User: The target is a cation transporter from Salinivibrio: MNLQLSELINCDNIDKIQIRGIDGMLYQAIAFLRHGDTVEQKLIYHGDKPYLSRSLLAVKDDFEWVNAAQYVLVTDTAYDEMIGLGTEKPLSTLEQPLHWK

The starting binder is a 124-residue nanobody: AVQLQASGGGFVQPGGSLRLSCAASGFTSSIYAMGWFRQAPGKEREFVSYIFLKGGSTYYEDSVKGRFTISRDNSKNTVYLQMNSLRAEDTATYYCAAIVLPRGYSDDDVIYYWGQGTQVTVSS

How does it sit on the target?

Model: It has no reliably predicted placement. All structures and outcomes here come from modelling, and none has been checked by experiment. Numbering runs sequentially along each chain, without an antibody scheme. Swaps are always in the binder, and I mark target residues as such.

User: What does V110I do in CDR3?

Model: With the starting pose unsettled, V110 has no assignable contacts. The swap is expected to help, and this mutant becomes the current lead. I110 rests against target L26, L52, S53 and R54, so its extra carbon probably reaches further into a patch lined by two leucines.

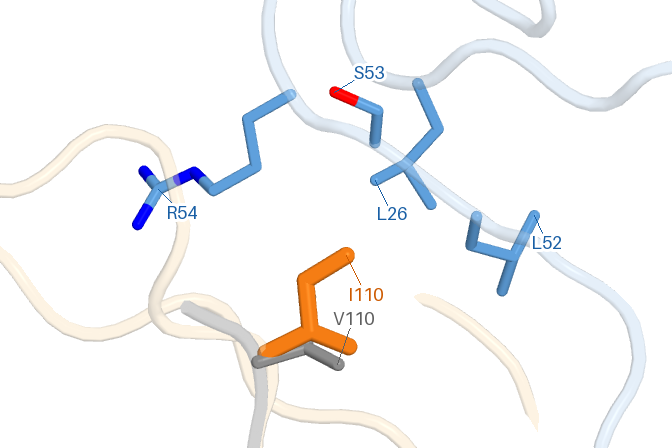
V110I beside target L26, L52, S53 and R54, with the old side chain gray, the new one orange and target residues blue. These views use one predicted model apiece and draw its polar contacts as dashes; the text counts only contacts that most of the models share.

User: What about Y50K, D107E and Y112L together?

Model: Y50 in CDR2 lies against target P50. In CDR3, D107 grazes target R54 and Y112 leans on target K49. Predicted affinity decreases sharply, and the binder cannot be placed reliably. Losing two aromatic contacts may be why, though no swap is isolated.

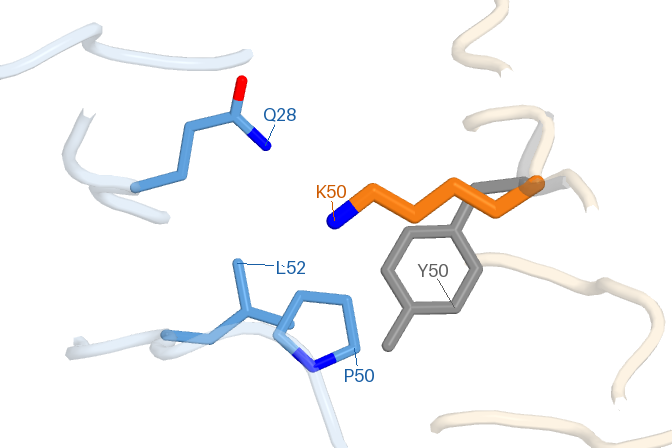
Y50K laid onto the earlier design's pose, with target Q28, P50 and L52.

User: And S29F, S57R and I110V?

Model: S29 in CDR1 has no consistent partner, S57 in CDR2 brushes target D76, and I110 covers the target's leucine patch. This mutant is expected to hurt badly, and its pose is uncertain. Undoing the helpful isoleucine is a plausible cause, but the two bulkier residues could contribute.

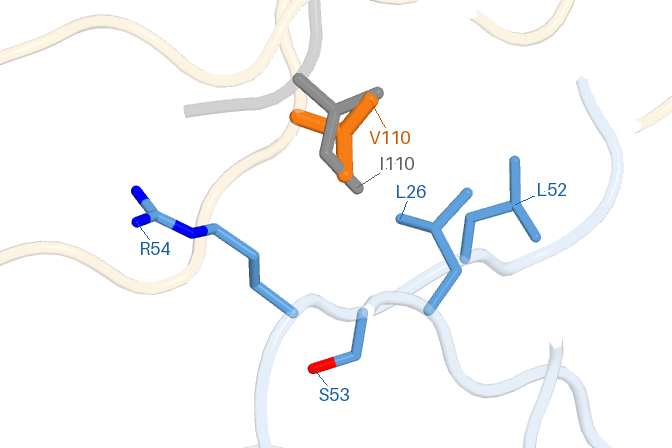
I110V with target L26, L52, S53 and R54.

User: How do I99F and D107N fare?

Model: Both CDR3 residues make only light contact, I99 with target L52 and D107 with target R54. The pair is predicted to diminish binding greatly, leaving no dependable pose. The ring might crowd the loop, or removing a negative charge might weaken attraction to the target's arginine.

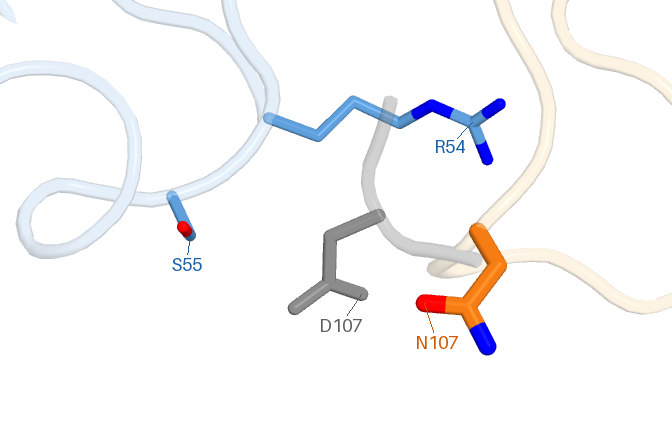
D107N with target R54 and S55.

User: What happens with S106D and D109E, also in CDR3?

Model: S106 skims target R54, and the backbone of D109 hydrogen-bonds to it. Predicted affinity increases, so both swaps join V110I in the current lead. D106 and E109 make the same contacts as before, which leaves the gain unexplained. Added negative charge near the arginine is one possibility.

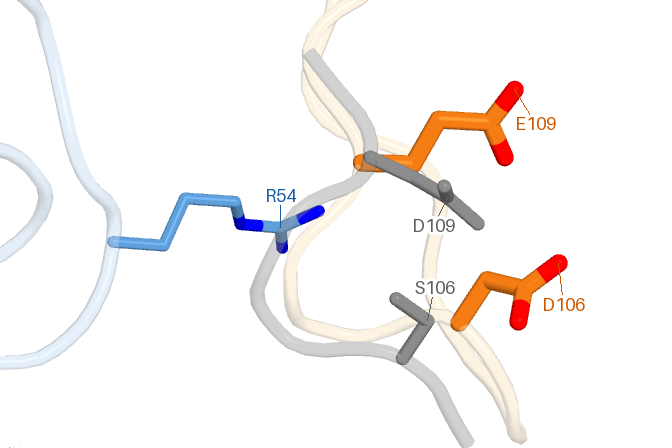
D109E and S106D with target R54.

User: What of F52V with P102Q?

Model: F52 in CDR2 sits against target I22 and L26, while the backbone of P102 in CDR3 hydrogen-bonds to target R54. The combination is expected to hurt severely. No clear pose emerges. Valine may cover too little hydrophobic surface, and glutamine may loosen a loop that proline holds in shape.

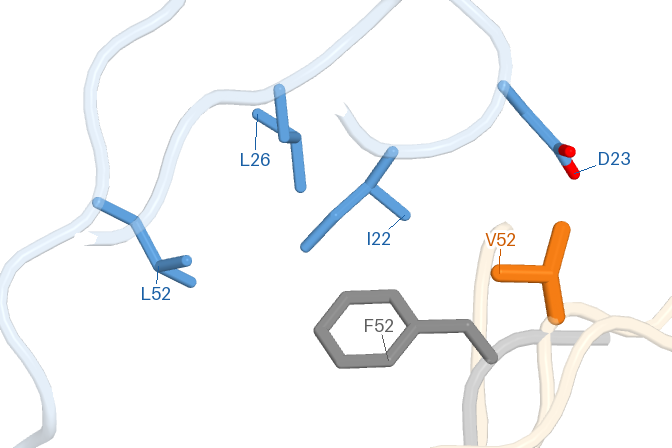
F52V with target I22, D23, L26 and L52.

User: And G55F with I99F?

Model: G55 in CDR2 makes a backbone hydrogen bond to target D23, and I99 just reaches target L52. Predicted affinity decreases steeply, with no trustworthy placement. Two new rings may be hard to accommodate. Both mutants containing I99F fare poorly, but neither tests it alone.

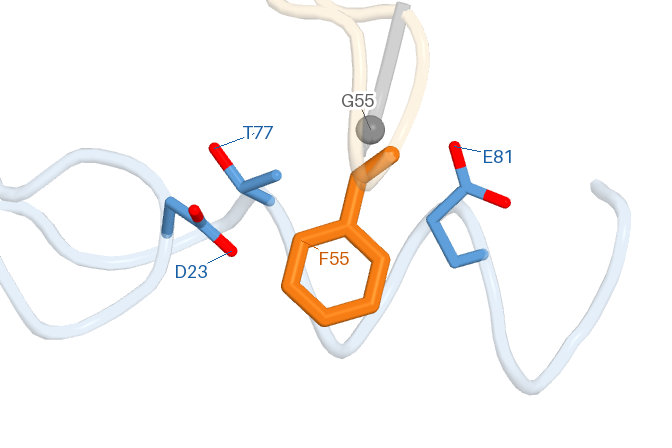
G55F with target D23, T77 and E81.

User: Suppose the swaps are Y50F, G55Y and I110Y.

Model: Y50 contacts target P50, G55 bonds to target D23, and I110 nestles by target L26 and L52. These swaps are predicted to diminish binding greatly, and the pose is unresolved. Tyrosine could be too large at 110 or 55, and the hydroxyl lost at 50 may matter too.

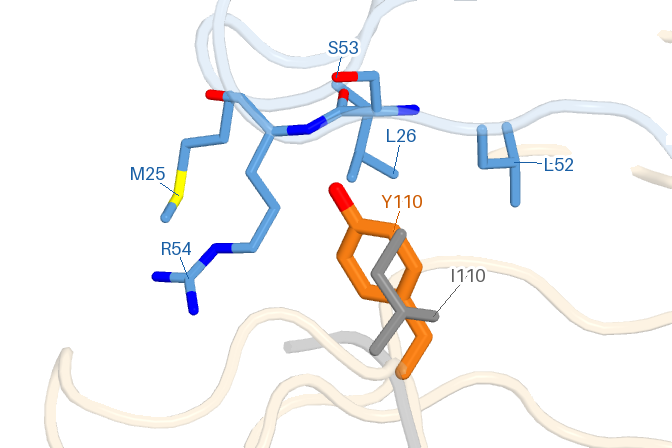
I110Y with target M25, L26, L52, S53 and R54.

User: What do Y32L, L101I and Y112R do?

Model: Y32 in CDR1 touches target M25. L101 in CDR3 lies across target M25, L26 and R54, and Y112 meets target K49. Predicted affinity decreases a great deal, and no new contacts can be assigned. Arginine might repel the target's lysine, while the other swaps could disturb the fit around its methionine.

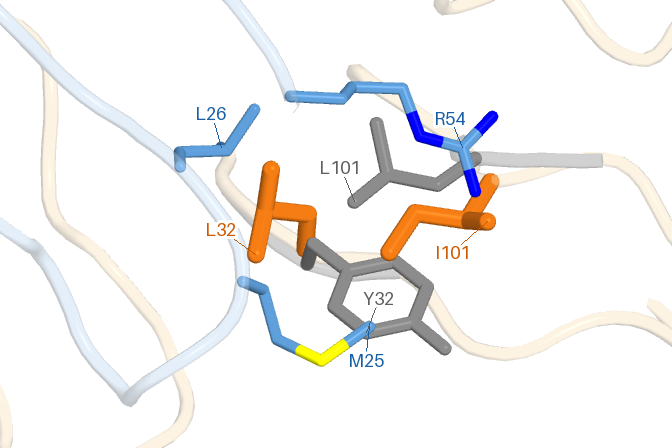
L101I and Y32L laid onto the earlier design's pose, with target M25, L26 and R54.

User: How about F52M, K54Y and E109D?

Model: F52 covers target I22 and L26, its CDR2 neighbour K54 rests on target D23, and the E109 backbone bonds to target R54. The mutant is expected to hurt badly and has no settled pose. Losing the ring at 52 or the positive charge beside the target's aspartate could contribute, as could shortening 109.

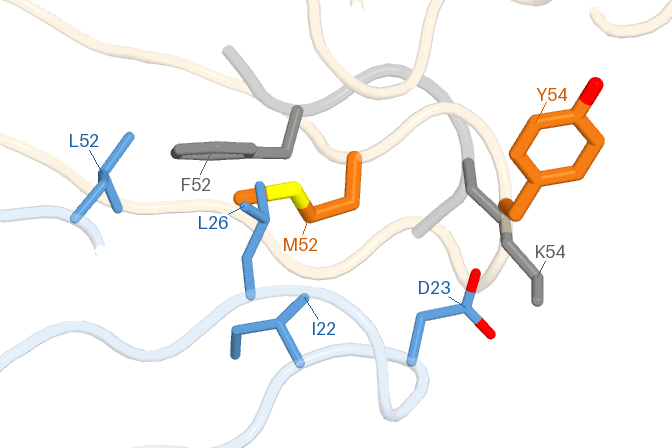
F52M and K54Y with target I22, D23, L26 and L52.

User: And D107Y with Y112D?

Model: In the current lead, D107 makes a backbone hydrogen bond to target R54, and Y112 lies against target K49. Predicted affinity decreases sharply, with the placement in doubt. Aspartate might seem a natural partner for lysine, but the pair removes both a ring from that lysine and an acid near the arginine, which may cost more.

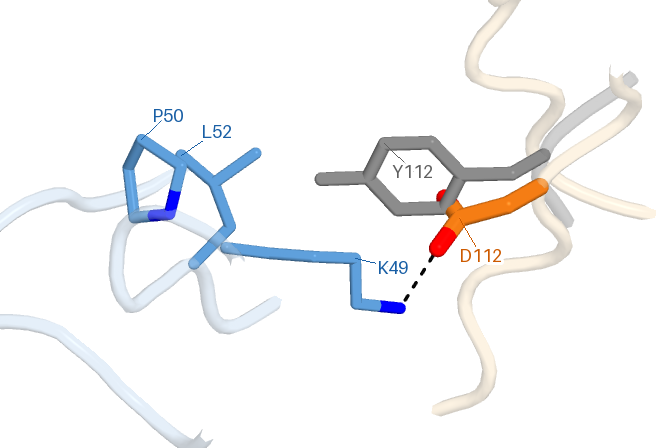
Y112D with target K49, P50 and L52.

User: What does G55R do alone?

Model: G55 holds target D23 through a backbone hydrogen bond. The swap is expected to hurt, so it is not kept. The pose shifts, and R55 rests against target D23 without that bond. Binder Y32 gains contacts with target D23 and L26, and binder E44 bonds to the backbone of target N2. However, framework residues F37 and F47 lose their contacts with target K49 and Y45, respectively. In this setting, arginine seems to fit only at the expense of packing elsewhere.

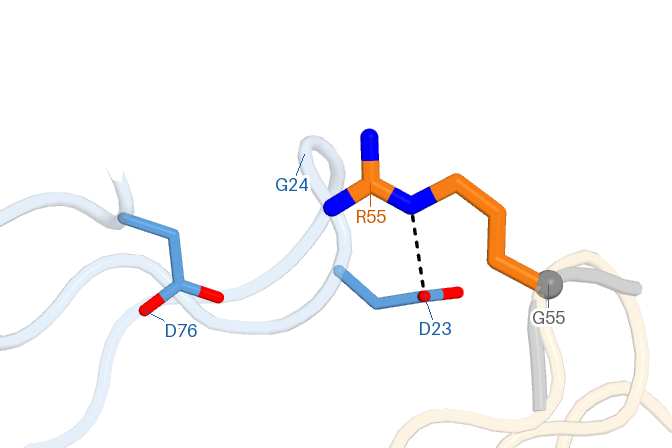
G55R, with the old binder laid onto the new pose, beside target D23, G24 and D76.

User: What about G55S, R103P and I110V?

Model: G55 bonds to target D23, R103 in CDR3 has no lasting contact, and I110 fills the leucine patch. This mutant is predicted to diminish binding greatly. S55 keeps the backbone bond and adds another hydrogen bond to target D23, binder W114 reaches target K49, and P103 has no steady partner. V110, though, only grazes target L26 and R54. That thinner packing is a likely cause, although proline could also distort the loop.

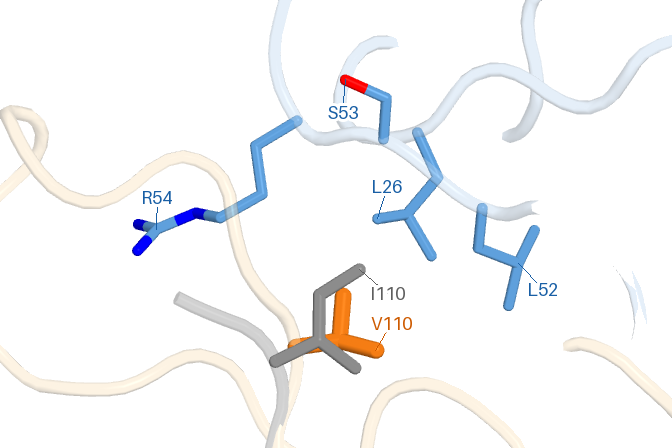
I110V beside target L26, L52, S53 and R54.

User: And Y32V, G55R and Y112W together?

Model: Y32 touches target M25, G55 bonds to target D23, and Y112 leans on target K49. The trio is predicted to boost binding, and all three enter the current lead.

V32 and W112 keep the same partners. R55 retains the backbone bond to target D23, lies along target D23, D76 and T77, hydrogen-bonds to the backbone of target T77, and forms a salt bridge with target E81. Binder K54 gains a backbone bond to target D23, while binder Y59 and W114 meet target R20 and K49, respectively. Arginine suits this acidic patch, yet alone it is expected to hurt, so one or both companions probably allow it to settle there.

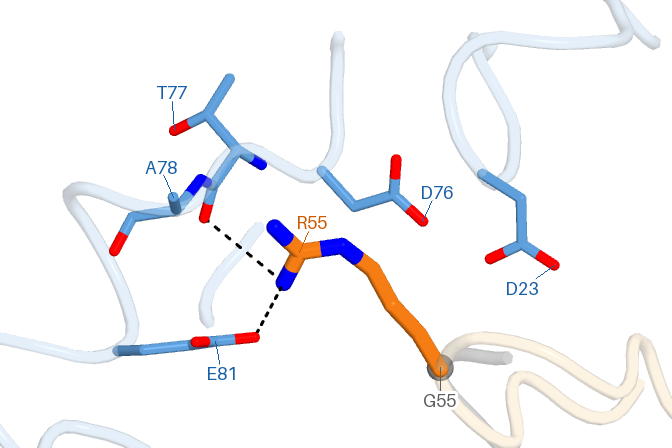
G55R with target D23, D76, T77, A78 and E81.

User: What does D108Y do in CDR3?

Model: D108 lightly touches target R54 and S55. Predicted affinity is about unchanged, and the current lead stays. Y108 merely brushes target R54. Binder R55 trades its salt bridge from target E81 to D76, and binder Y59 leaves target R20. Position 108 seems too peripheral for a ring to add much.

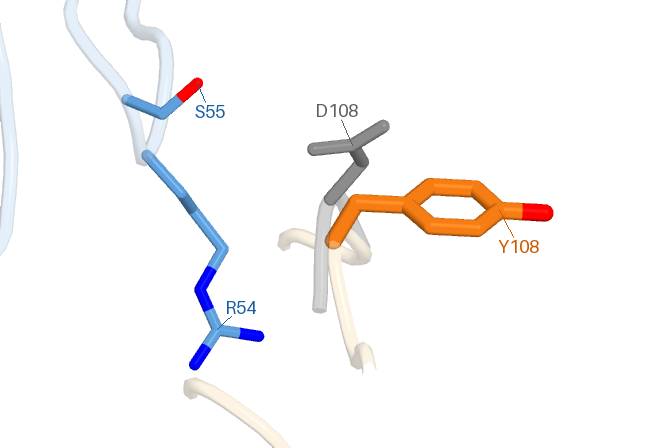
D108Y with target R54 and S55.

User: And L53Q in CDR2?

Model: L53 makes only glancing contact with target D23. The swap is expected neither to help nor to hurt, and is not carried forward. Q53 is similarly detached, and binder R55 loses its packing against target T77. The side chain at 53 probably contributes little.

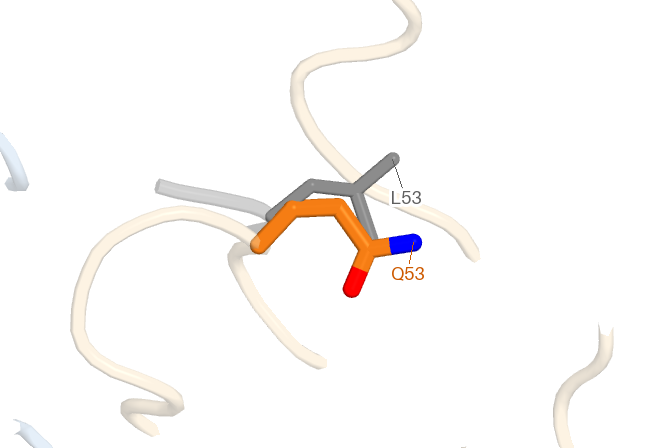
L53Q, with no target residue near enough to be drawn.

User: How do R55K and I110P fare?

Model: R55 engages target D23, D76, T77 and E81, while I110 spans target L26, L52, S53 and R54. Predicted affinity decreases steeply. K55 only skims target D23, and P110 keeps just target R54. Framework contacts rearrange too: binder R45 loses its salt bridge to target D48 and gains a backbone bond to target N2. Lysine keeps the charge but apparently cannot reproduce arginine's network here, though proline's lost packing may account for much of the drop.

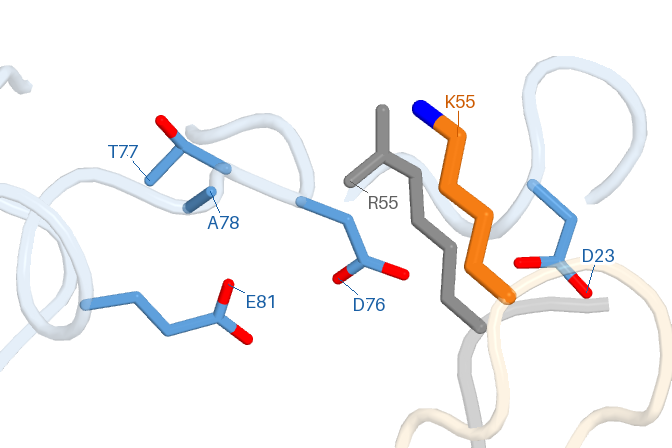
R55K with target D23, D76, T77, A78 and E81.

User: What happens with K54G?

Model: Binder K54 rests on target D23 and hydrogen-bonds to it through the backbone. Predicted affinity holds roughly steady, so the current lead remains. G54 keeps the bond without the packing, and binder R55 loses its salt bridge to target E81. The backbone seems to matter more than the side chain at 54.

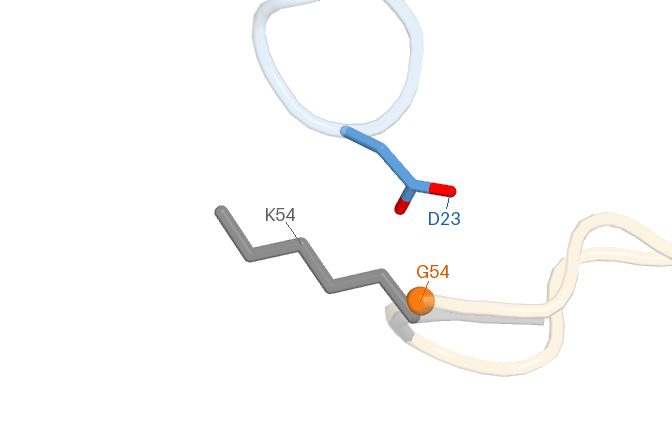
K54G with target D23.

User: And F52M by itself?

Model: F52 presses against target I22 and L26. This swap is predicted to diminish binding. M52 touches target I22 and D23 but no longer L26. The framework gains hydrogen bonds to target N2 and Y45, while binder F37 and Y50 come away from target K49 and P50, respectively. A rigid ring probably bridges the two hydrophobic residues better than flexible methionine does.

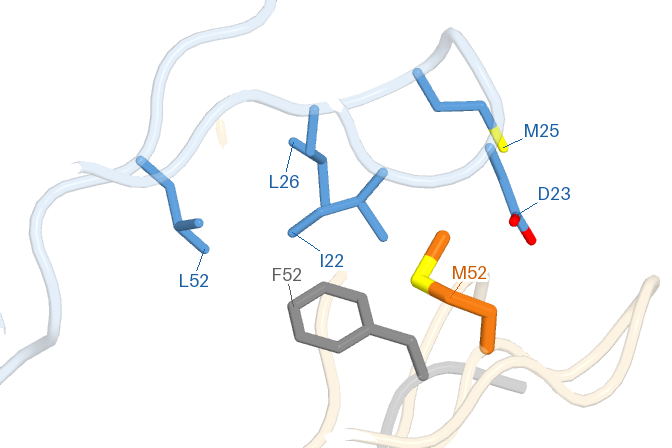
F52M with target I22, D23, M25, L26 and L52.

User: Which design comes out best overall?

Model: It carries Y32V, G55R, S106D, D109E, V110I and Y112W: AVQLQASGGGFVQPGGSLRLSCAASGFTSSIVAMGWFRQAPGKEREFVSYIFLKRGSTYYEDSVKGRFTISRDNSKNTVYLQMNSLRAEDTATYYCAAIVLPRGYDDDEIIWYWGQGTQVTVSS

Its predicted binding is far better than the starting design's, and its interface is modelled with moderate confidence.

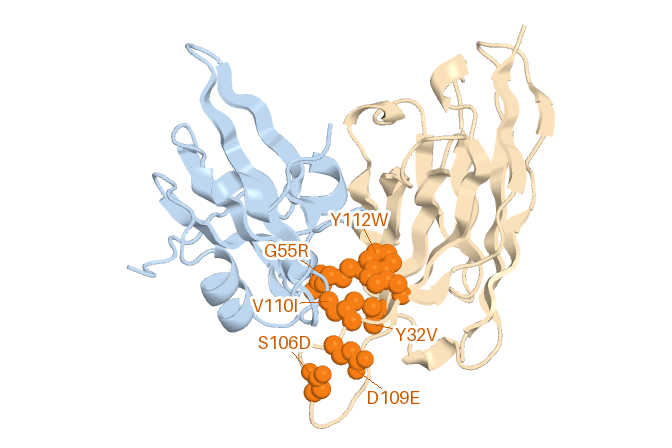
The whole final complex, with the target pale blue, the binder pale orange and side chains that differ from the start as orange spheres.

User: So what does this target want from a binder?

Model: The predictions favor well-fitted hydrophobic cover over target I22, M25, L26 and L52. Single swaps support isoleucine over valine at binder position 110 and phenylalanine over methionine at 52, with binder V32 and L101 completing the cover. Target R54 takes backbone hydrogen bonds from binder P102, D107 and E109, and an acidic CDR3 appears to suit it. The acidic patch of target D23, D76 and E81 favors arginine at 55, but that benefit appears only alongside V32 and W112.

Aromatic residues carry much of the rest. Binder F37, W112 and W114 surround target K49, binder F47 and Y50 meet target P50, and binder Y59 lies on target R20, I22 and Q28. Binder R45 adds a salt bridge to target D48.

Positions 53, 54 and 108 each tolerate the swap tried alone there. The predictions disfavor shrinking 110 or giving up the ring at 52. They also go against tyrosine or proline at 110, non-aromatic residues at 112, and rings at 55 or 99, although those warnings rest on mutants with several swaps at once.